The target is a DUF552 domain-containing protein from a Candidatus Aenigmatarchaeota archaeon.

Target sequence: MALRDFLPRKKEEVGEEEIKVIDEERVKEEEKIKIKIEKLVKSEDVDKIIRFARQMVVIVKTQELQKKDFGYMQTLIEKLKRNCKQNKIDIVGTQDGYLILAPSFVEIARE

Starting nanobody, numbered sequentially along the chain: DVQLVESGGGLVQPGGSLRLSCAASESIANFFGMAWYRQGPGEQRELVAVIVGLRNTNYADSVKGRFTISRDNAKNMVYLLMSNLRPEDTAVYYCNRGENGPWGQGTQVTVSS

Predicted starting complex, target first:
């Protein structure tokens, strides 16, 4: 099975106190990874989602379109996939109906 | 391109049950969502059931409580379990990914006494 449940937890590294303190001070402001939650409802949302996903992890809710217009949802998802490919953004669908988008410096672990 | 082949239709009496199957030529694990549609005589094709992921499902009001969509990614299959069938469920049933690709031949379901 290729699909997995969404939202890997934000990683926190735990180690020796000296190393941990130094890493936290140096990384705290500059290496926090943002996760943004967005809805996919209309074509303009694709552009917005891609702009965020170049810099941070984006979780995309598709629930509204699943109910209202499944065909349009798939059209927007295909547009989103093409833009992800063009921008080196990884994209995966979860088993609960979300999409996860990750910038090139974030790996979505599979299996 | 993905080939989708519907099967499992037939003639059934009102109140009966059928399970439709949709076989895919490629791994459906890569598909975010799958749907069943139907087209009655002289009618437009209408959405019947949607599954997004493995368990996020939605149904047309006319079939809610009677039909169940499911998928088995290991077998590359999508199913529609139809229960308590009514004459108005008579149609050709199609599976599809929504916006893309050609439609298959479908599978005929006829509910008649």
């Amino acid at each position: 099975m290729a699909l997995r449940d969404f939202l890997p937890r934000k990683k926190e590294e735990v180690g020796e106190e000296e190393i941990k303190v130094i890493d936290e001070e140096r990384v705290k402001e500059e290496e926090k990874i943002k996760i943004k939650i967005e809805k996919l409802v209309k074509s303009e949302d694709v552009d917005k989602i891609i702009r965020f996903a170049r810099q941070m992890v984006v979780i995309v809710k598709t629930q509204e379109l699943q109910k209202k217009d499944f065909g349009y949802m798939q059209t927007l998802i295909e547009k989103l996939k093409r833009n992800c490919k063009q921008n080196k953004i990884d994209i995966v669908g979860t088993q609960d109906g979300y999409l996860i988008l990750a910038p090139s410096f974030v790996e979505i672990a599979r299996e | 391109d993905v080939q989708l082949v519907e099967s499992g239709g037939g003639l059934v009496q009102p109140g009966g049950s059928l399970r439709l199957s949709c076989a895919a030529s490629e791994s459906i694990a890569n598909f975010f969502g799958m749907a069943w549609y139907r087209q009655g005589p002289g009618e437009q094709r209408e959405l019947v059931a949607v599954i997004v992921g493995l368990r996020n499902t939605n149904y047309a009001d006319s079939v809610k409580g009677r039909f169940t969509i499911s998928r088995d990614n290991a077998k590359n299959m999508v199913y529609l379990l139809m229960s308590n069938l009514r004459p108005e469920d008579t149609a050709v049933y199609y599976c599809n990914r929504g916006e893309n690709g050609p439609w298959g031949q479908g599978t005929q379901v006829t509910v008649s006494s």

All structures and binding effects described here are predicted by computation, not measured.

## Step 1: Arg97Val

Introduced into the starting design, Arg97Val produces no net change in predicted binding. This CDR3 swap gives up a salt bridge to target Glu78 but keeps the backbone hydrogen bond to target Gln74, which suggests the bridge is dispensable. The starting design remains the incumbent.

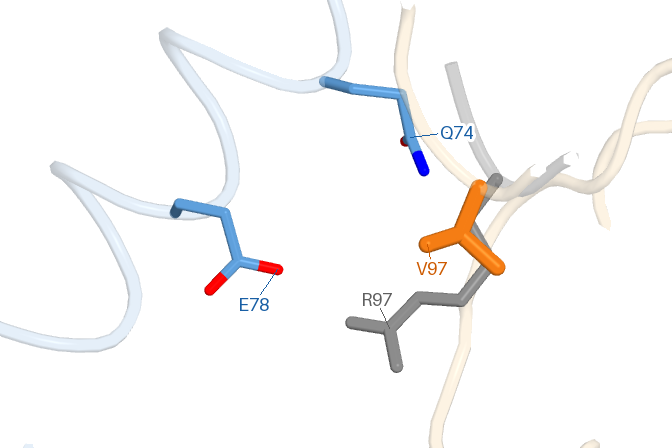
Arg97Val, with the old side chain in gray, the new one in orange, and target Gln74 and Glu78 in blue. Here and below, any dashes link polar atoms that lie close in one sampled model; only those that persist from model to model count as bonds in the text.

## Step 2: Phe32Leu + Gly33Ala + Ala35Asp

For Phe32Leu + Gly33Ala + Ala35Asp, predicted binding is far lower. In the incumbent's CDR1, Phe32 rests against target residues including Met73, Ile77 and Leu99, the Gly33 backbone bonds to target Gln74, and Ala35 meets target Phe70. The variant cannot be placed reliably. A smaller anchor or a charge beside Phe70 could be responsible.

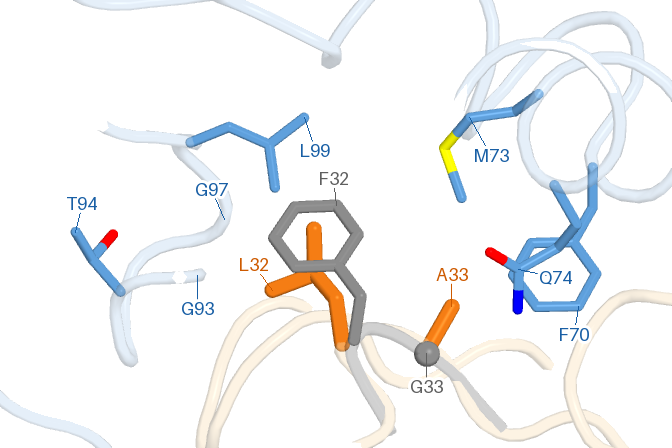
Phe32Leu and Gly33Ala overlaid on the earlier pose, with target Phe70, Met73, Gln74 and Leu99.

## Step 3: Val52Ile + Arg97Leu + Gly98Ala

Once Val52Ile + Arg97Leu + Gly98Ala is introduced, the modelled interaction weakens. Beforehand, CDR2's Val52 contacts target Gln66 and Gly97, binder Arg97 engages target Gln74 and Glu78, and binder Gly98 grazes the target helix. The new pose is uncertain, and no single swap can be blamed.

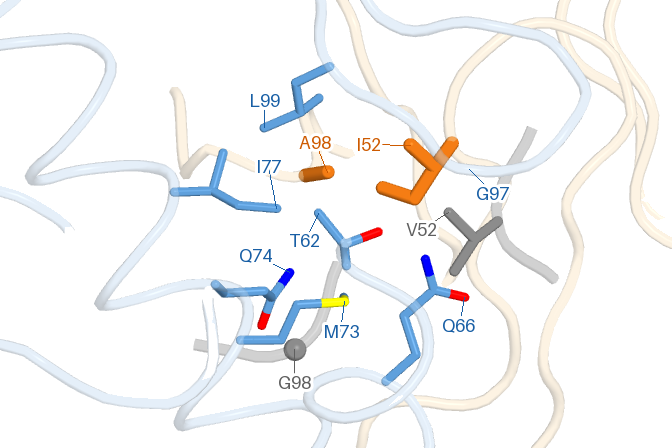
Val52Ile and Gly98Ala, with target Gln66, Met73, Gln74 and Gly97.

## Step 4: Arg97Pro

Carrying Arg97Pro, the modelled complex appears about as stable as the incumbent. Proline keeps the backbone bond to target Gln74, while the salt bridge and binder Gly33's bond to Gln74 disappear. Neither seems essential.

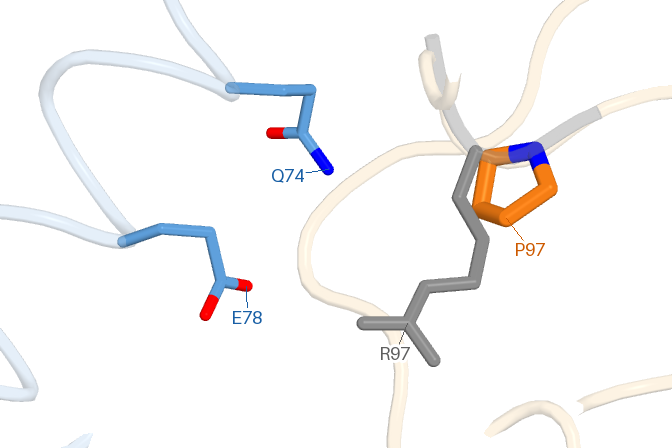
Arg97Pro, with target Gln74 and Glu78.

## Step 5: Gly98Ile

With Gly98Ile, the binder is predicted to underperform the incumbent. This CDR3 glycine lightly brushes target Phe70, Gly71 and Gln74, and isoleucine leaves no dependable pose. A branched side chain may crowd the helix or distort the loop.

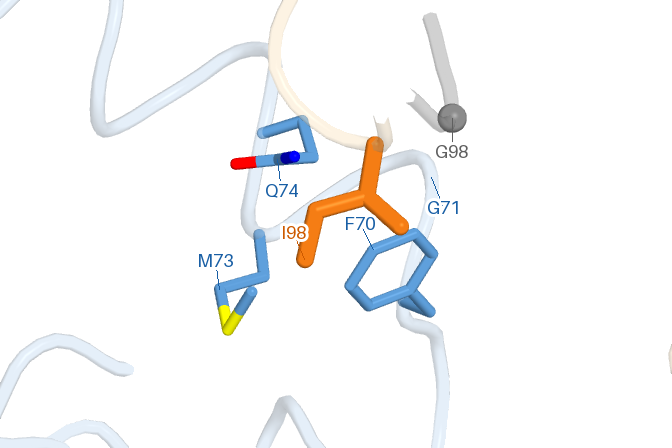
Gly98Ile overlaid on the earlier pose, with target Phe70, Gly71, Met73 and Gln74.

## Step 6: Arg55Leu

What Arg55Leu does, basically, is leave predicted binding as it was. CDR2 loses a salt bridge to target Asp96 and gains a hydrogen bond between its backbone and that of target Gln95, which may compensate. The swap is not kept.

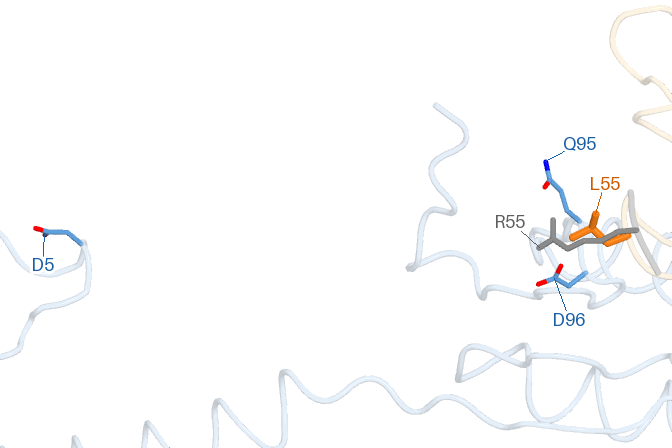
Arg55Leu, with target Asp5, Gln95 and Asp96.

## Step 7: Ala29His + Arg55Asp + Arg97Lys

Introduced into the incumbent, Ala29His + Arg55Asp + Arg97Lys produces no net change in computed binding. Binder position 29 has no consistent contact before or after, and Lys97 retains only the backbone bond to target Gln74. Asp55 replaces a salt bridge with a like charge near target Asp96, apparently tolerated in this combination. The incumbent stands.

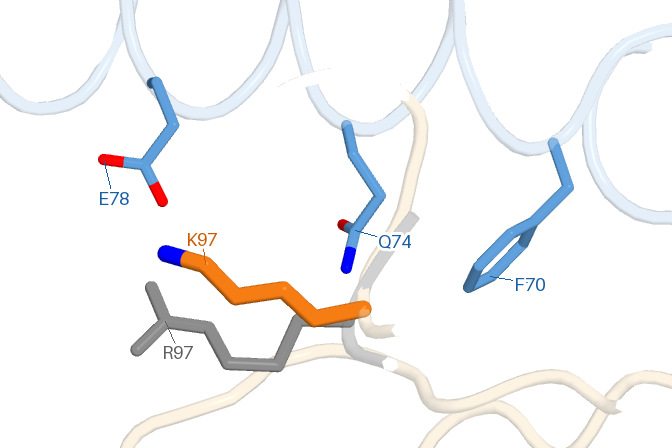
Arg97Lys, with target Phe70, Gln74 and Glu78.

## Step 8: Asn56Ser

For Asn56Ser, predicted binding is higher. Serine preserves this CDR2 position's hydrogen bond to target Gln66, and binder Asn58 now lies against that glutamine too. The shorter side chain may let its neighbor settle closer. Ser56 is carried forward.

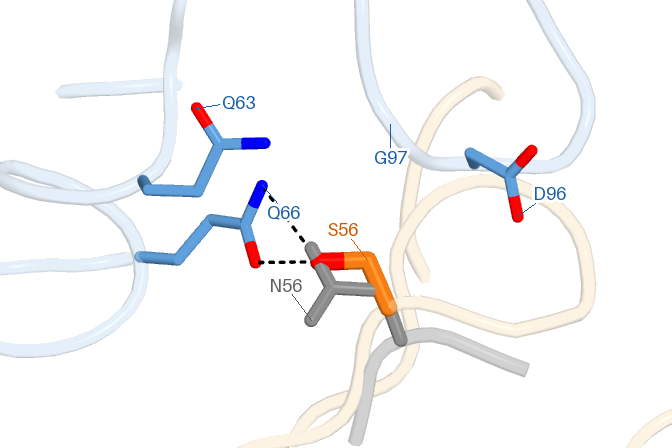
Asn56Ser, with target Gln63, Gln66, Asp96 and Gly97.

## Step 9: Arg97Glu

Once Arg97Glu is introduced, the predicted interaction weakens. The backbone bond to target Gln74 survives, but a negative charge now faces target Glu78. Repulsion plausibly outweighs new hydrogen bonds from binder Arg55 and Asn100 to target Gln95 and Thr75, respectively.

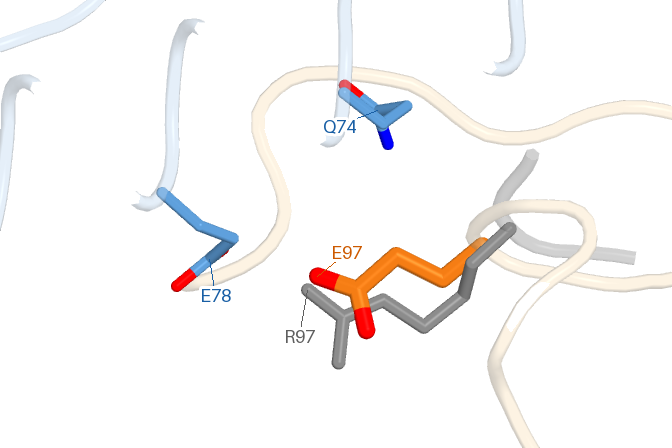
Arg97Glu, with target Gln74 and Glu78.

## Step 10: Gly33Leu

Carrying Gly33Leu, the modelled complex appears far less stable than the incumbent. Glycine brings the CDR1 backbone within hydrogen-bonding reach of target Gln74, whereas the leucine variant finds no convincing placement. A side chain probably interferes with that close approach.

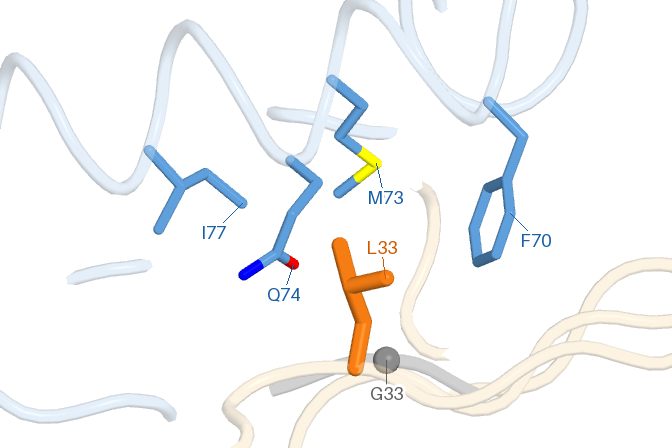
Gly33Leu, with target Phe70, Met73, Gln74 and Ile77.

## Step 11: Met34Trp + Tyr59Phe + Arg97His

With Met34Trp + Tyr59Phe + Arg97His, the binder is predicted to outperform the incumbent. Before and after, binder position 34 only skims target Phe70 and position 59 makes no lasting contact. His97 keeps the backbone bond to target Gln74 without the salt bridge. Binder Phe32 loses target Thr62, and binder Glu99 nears the like-charged target Asp69. These contacts do not explain the gain. All three swaps are kept.

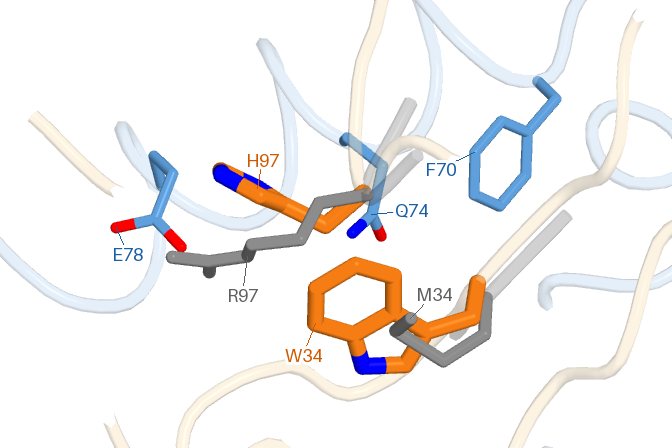
Arg97His and Met34Trp, with target Phe70, Gln74 and Glu78.

## Step 12: Phe32Trp

What Phe32Trp does is boost predicted binding. Tryptophan retains the contacts with target Ile77, Gly93, Gly97, Tyr98 and Leu99, recovers Thr62, and hydrogen-bonds to the target backbone at Thr94. The larger ring likely fills the site better, and it offers an NH donor that phenylalanine lacks. This becomes the incumbent.

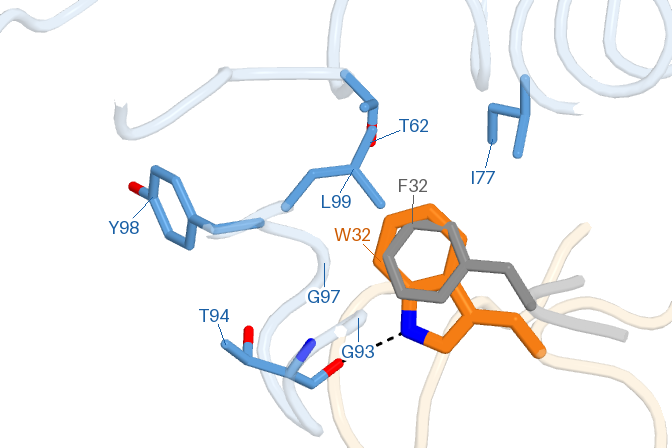
Phe32Trp, with target Thr62, Ile77, Thr94, Tyr98 and Leu99.

## Step 13: Val52Phe

Introduced into the incumbent, Val52Phe produces a large loss in predicted binding. Valine contacts target Gln66 alone, while phenylalanine also reaches target Phe70 and Met73. The extra contacts may reflect crowding against the helix rather than a better fit.

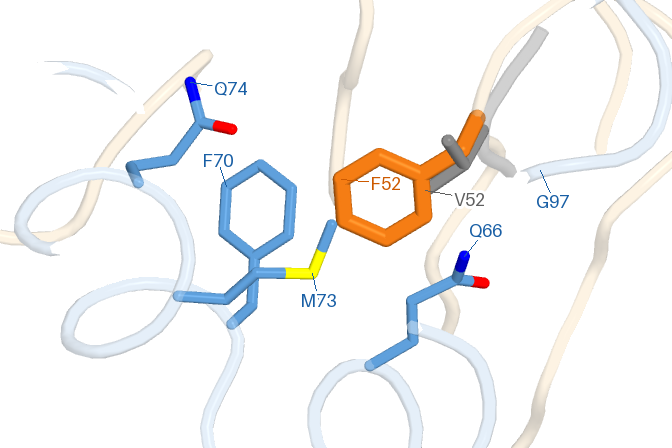
Val52Phe, with target Gln66, Phe70 and Met73.

## Step 14: Gly33Arg + Gly53Ser + Ser56Asn

For Gly33Arg + Gly53Ser + Ser56Asn, computed binding is much lower. In the incumbent, Gly33 brushes target Phe70, Gly53 brushes target Thr94 and Gln95, and Ser56 engages target Gln66 and Asp96. No trustworthy pose emerges afterward. Earlier steps cast suspicion on bulk at 33 and the return of Asn56, but the effects cannot be separated.

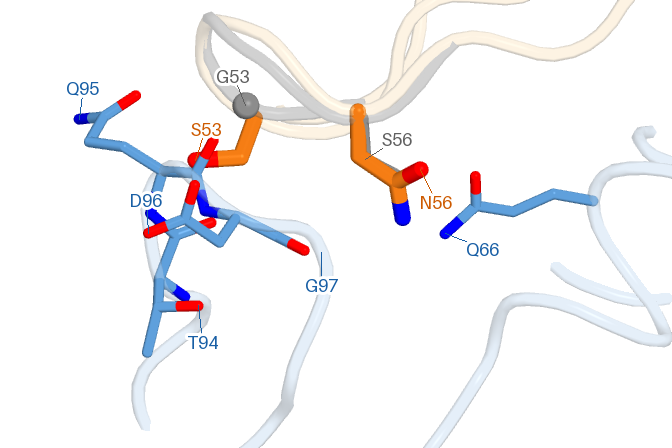
Ser56Asn and Gly53Ser overlaid on the earlier pose, with target Gln66, Thr94, Gln95 and Asp96.

## Step 15: Asn58Arg

Once Asn58Arg is introduced, the modelled interaction weakens. This CDR2 asparagine hydrogen-bonds to target Gln66 and touches Lys67. Arginine lies along target Gln63, Gln66 and Lys67 without that bond. Although binder Asp61 gains a salt bridge to Lys67, the lost bond and a positive charge near the lysine may cost more.

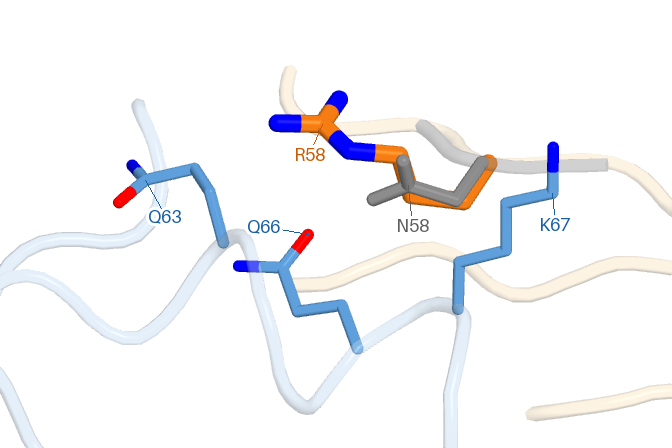
Asn58Arg, with target Gln63, Gln66 and Lys67.

## Step 16: Gly33Phe

Carrying Gly33Phe, the predicted complex appears less stable than the incumbent. Where glycine hardly meets target Phe70, the ring presses against Phe70, Met73 and Gln74. Meanwhile binder Trp32, Ala35 and Ser56 lose contact with target Thr62, Phe70 and Asp96, respectively, suggesting that the ring props the interface open.

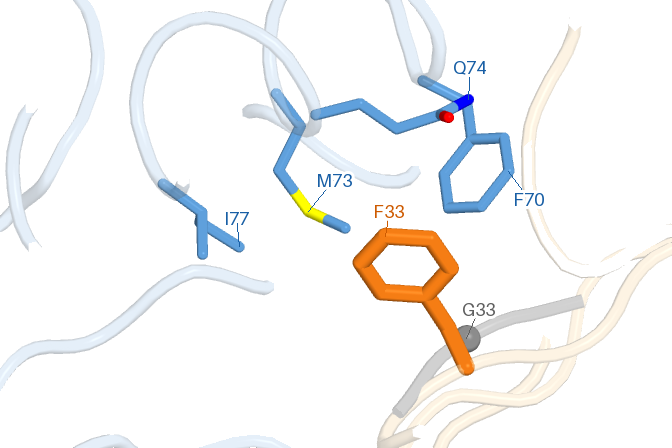
Gly33Phe, with target Phe70, Met73, Gln74 and Ile77.

## The final design and what the target favors

The best design comes from step 12 and carries Phe32Trp + Met34Trp + Asn56Ser + Tyr59Phe + Arg97His. It is predicted to bind far better than the start, with moderate confidence in its interface.

Final sequence: DVQLVESGGGLVQPGGSLRLSCAASESIANFWGWAWYRQGPGEQRELVAVIVGLRSTNFADSVKGRFTISRDNAKNMVYLLMSNLRPEDTAVYYCNHGENGPWGQGTQVTVSS

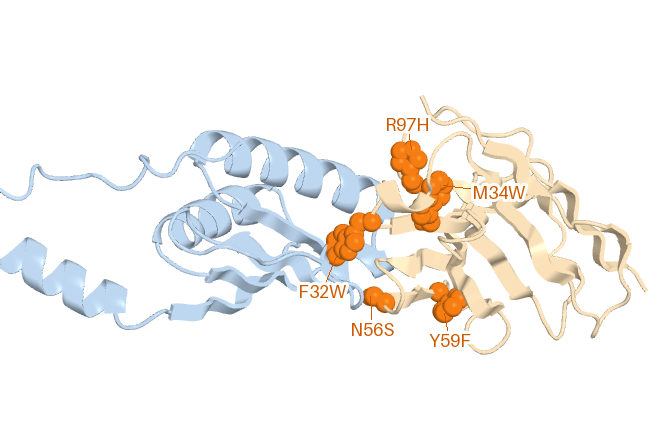
The final complex, with the target in pale blue, the binder in pale orange, and side chains that differ from the start as orange spheres.

The predictions favor a large aromatic anchor at binder position 32, best served by tryptophan, between the target's helix and strands. Hydrophobic binder residues Ala35, Leu47 and Val50 cover target Phe70. In CDR2, the short polar Ser56 and Asn58 bond to target Gln66, a compact Val52 rests against it, and the backbone at 54 and 55 pairs with target Gln95.

Binder position 97 holds target Gln74 through the backbone and accepts varied side chains, and the salt bridges from 55 and 97 appear optional. Trp34, Phe59 and His97 are supported only as a set. The predictions argue against replacing binder Gly33 or Gly98 with bulky residues, and against phenylalanine at 52, arginine at 58 or glutamate at 97.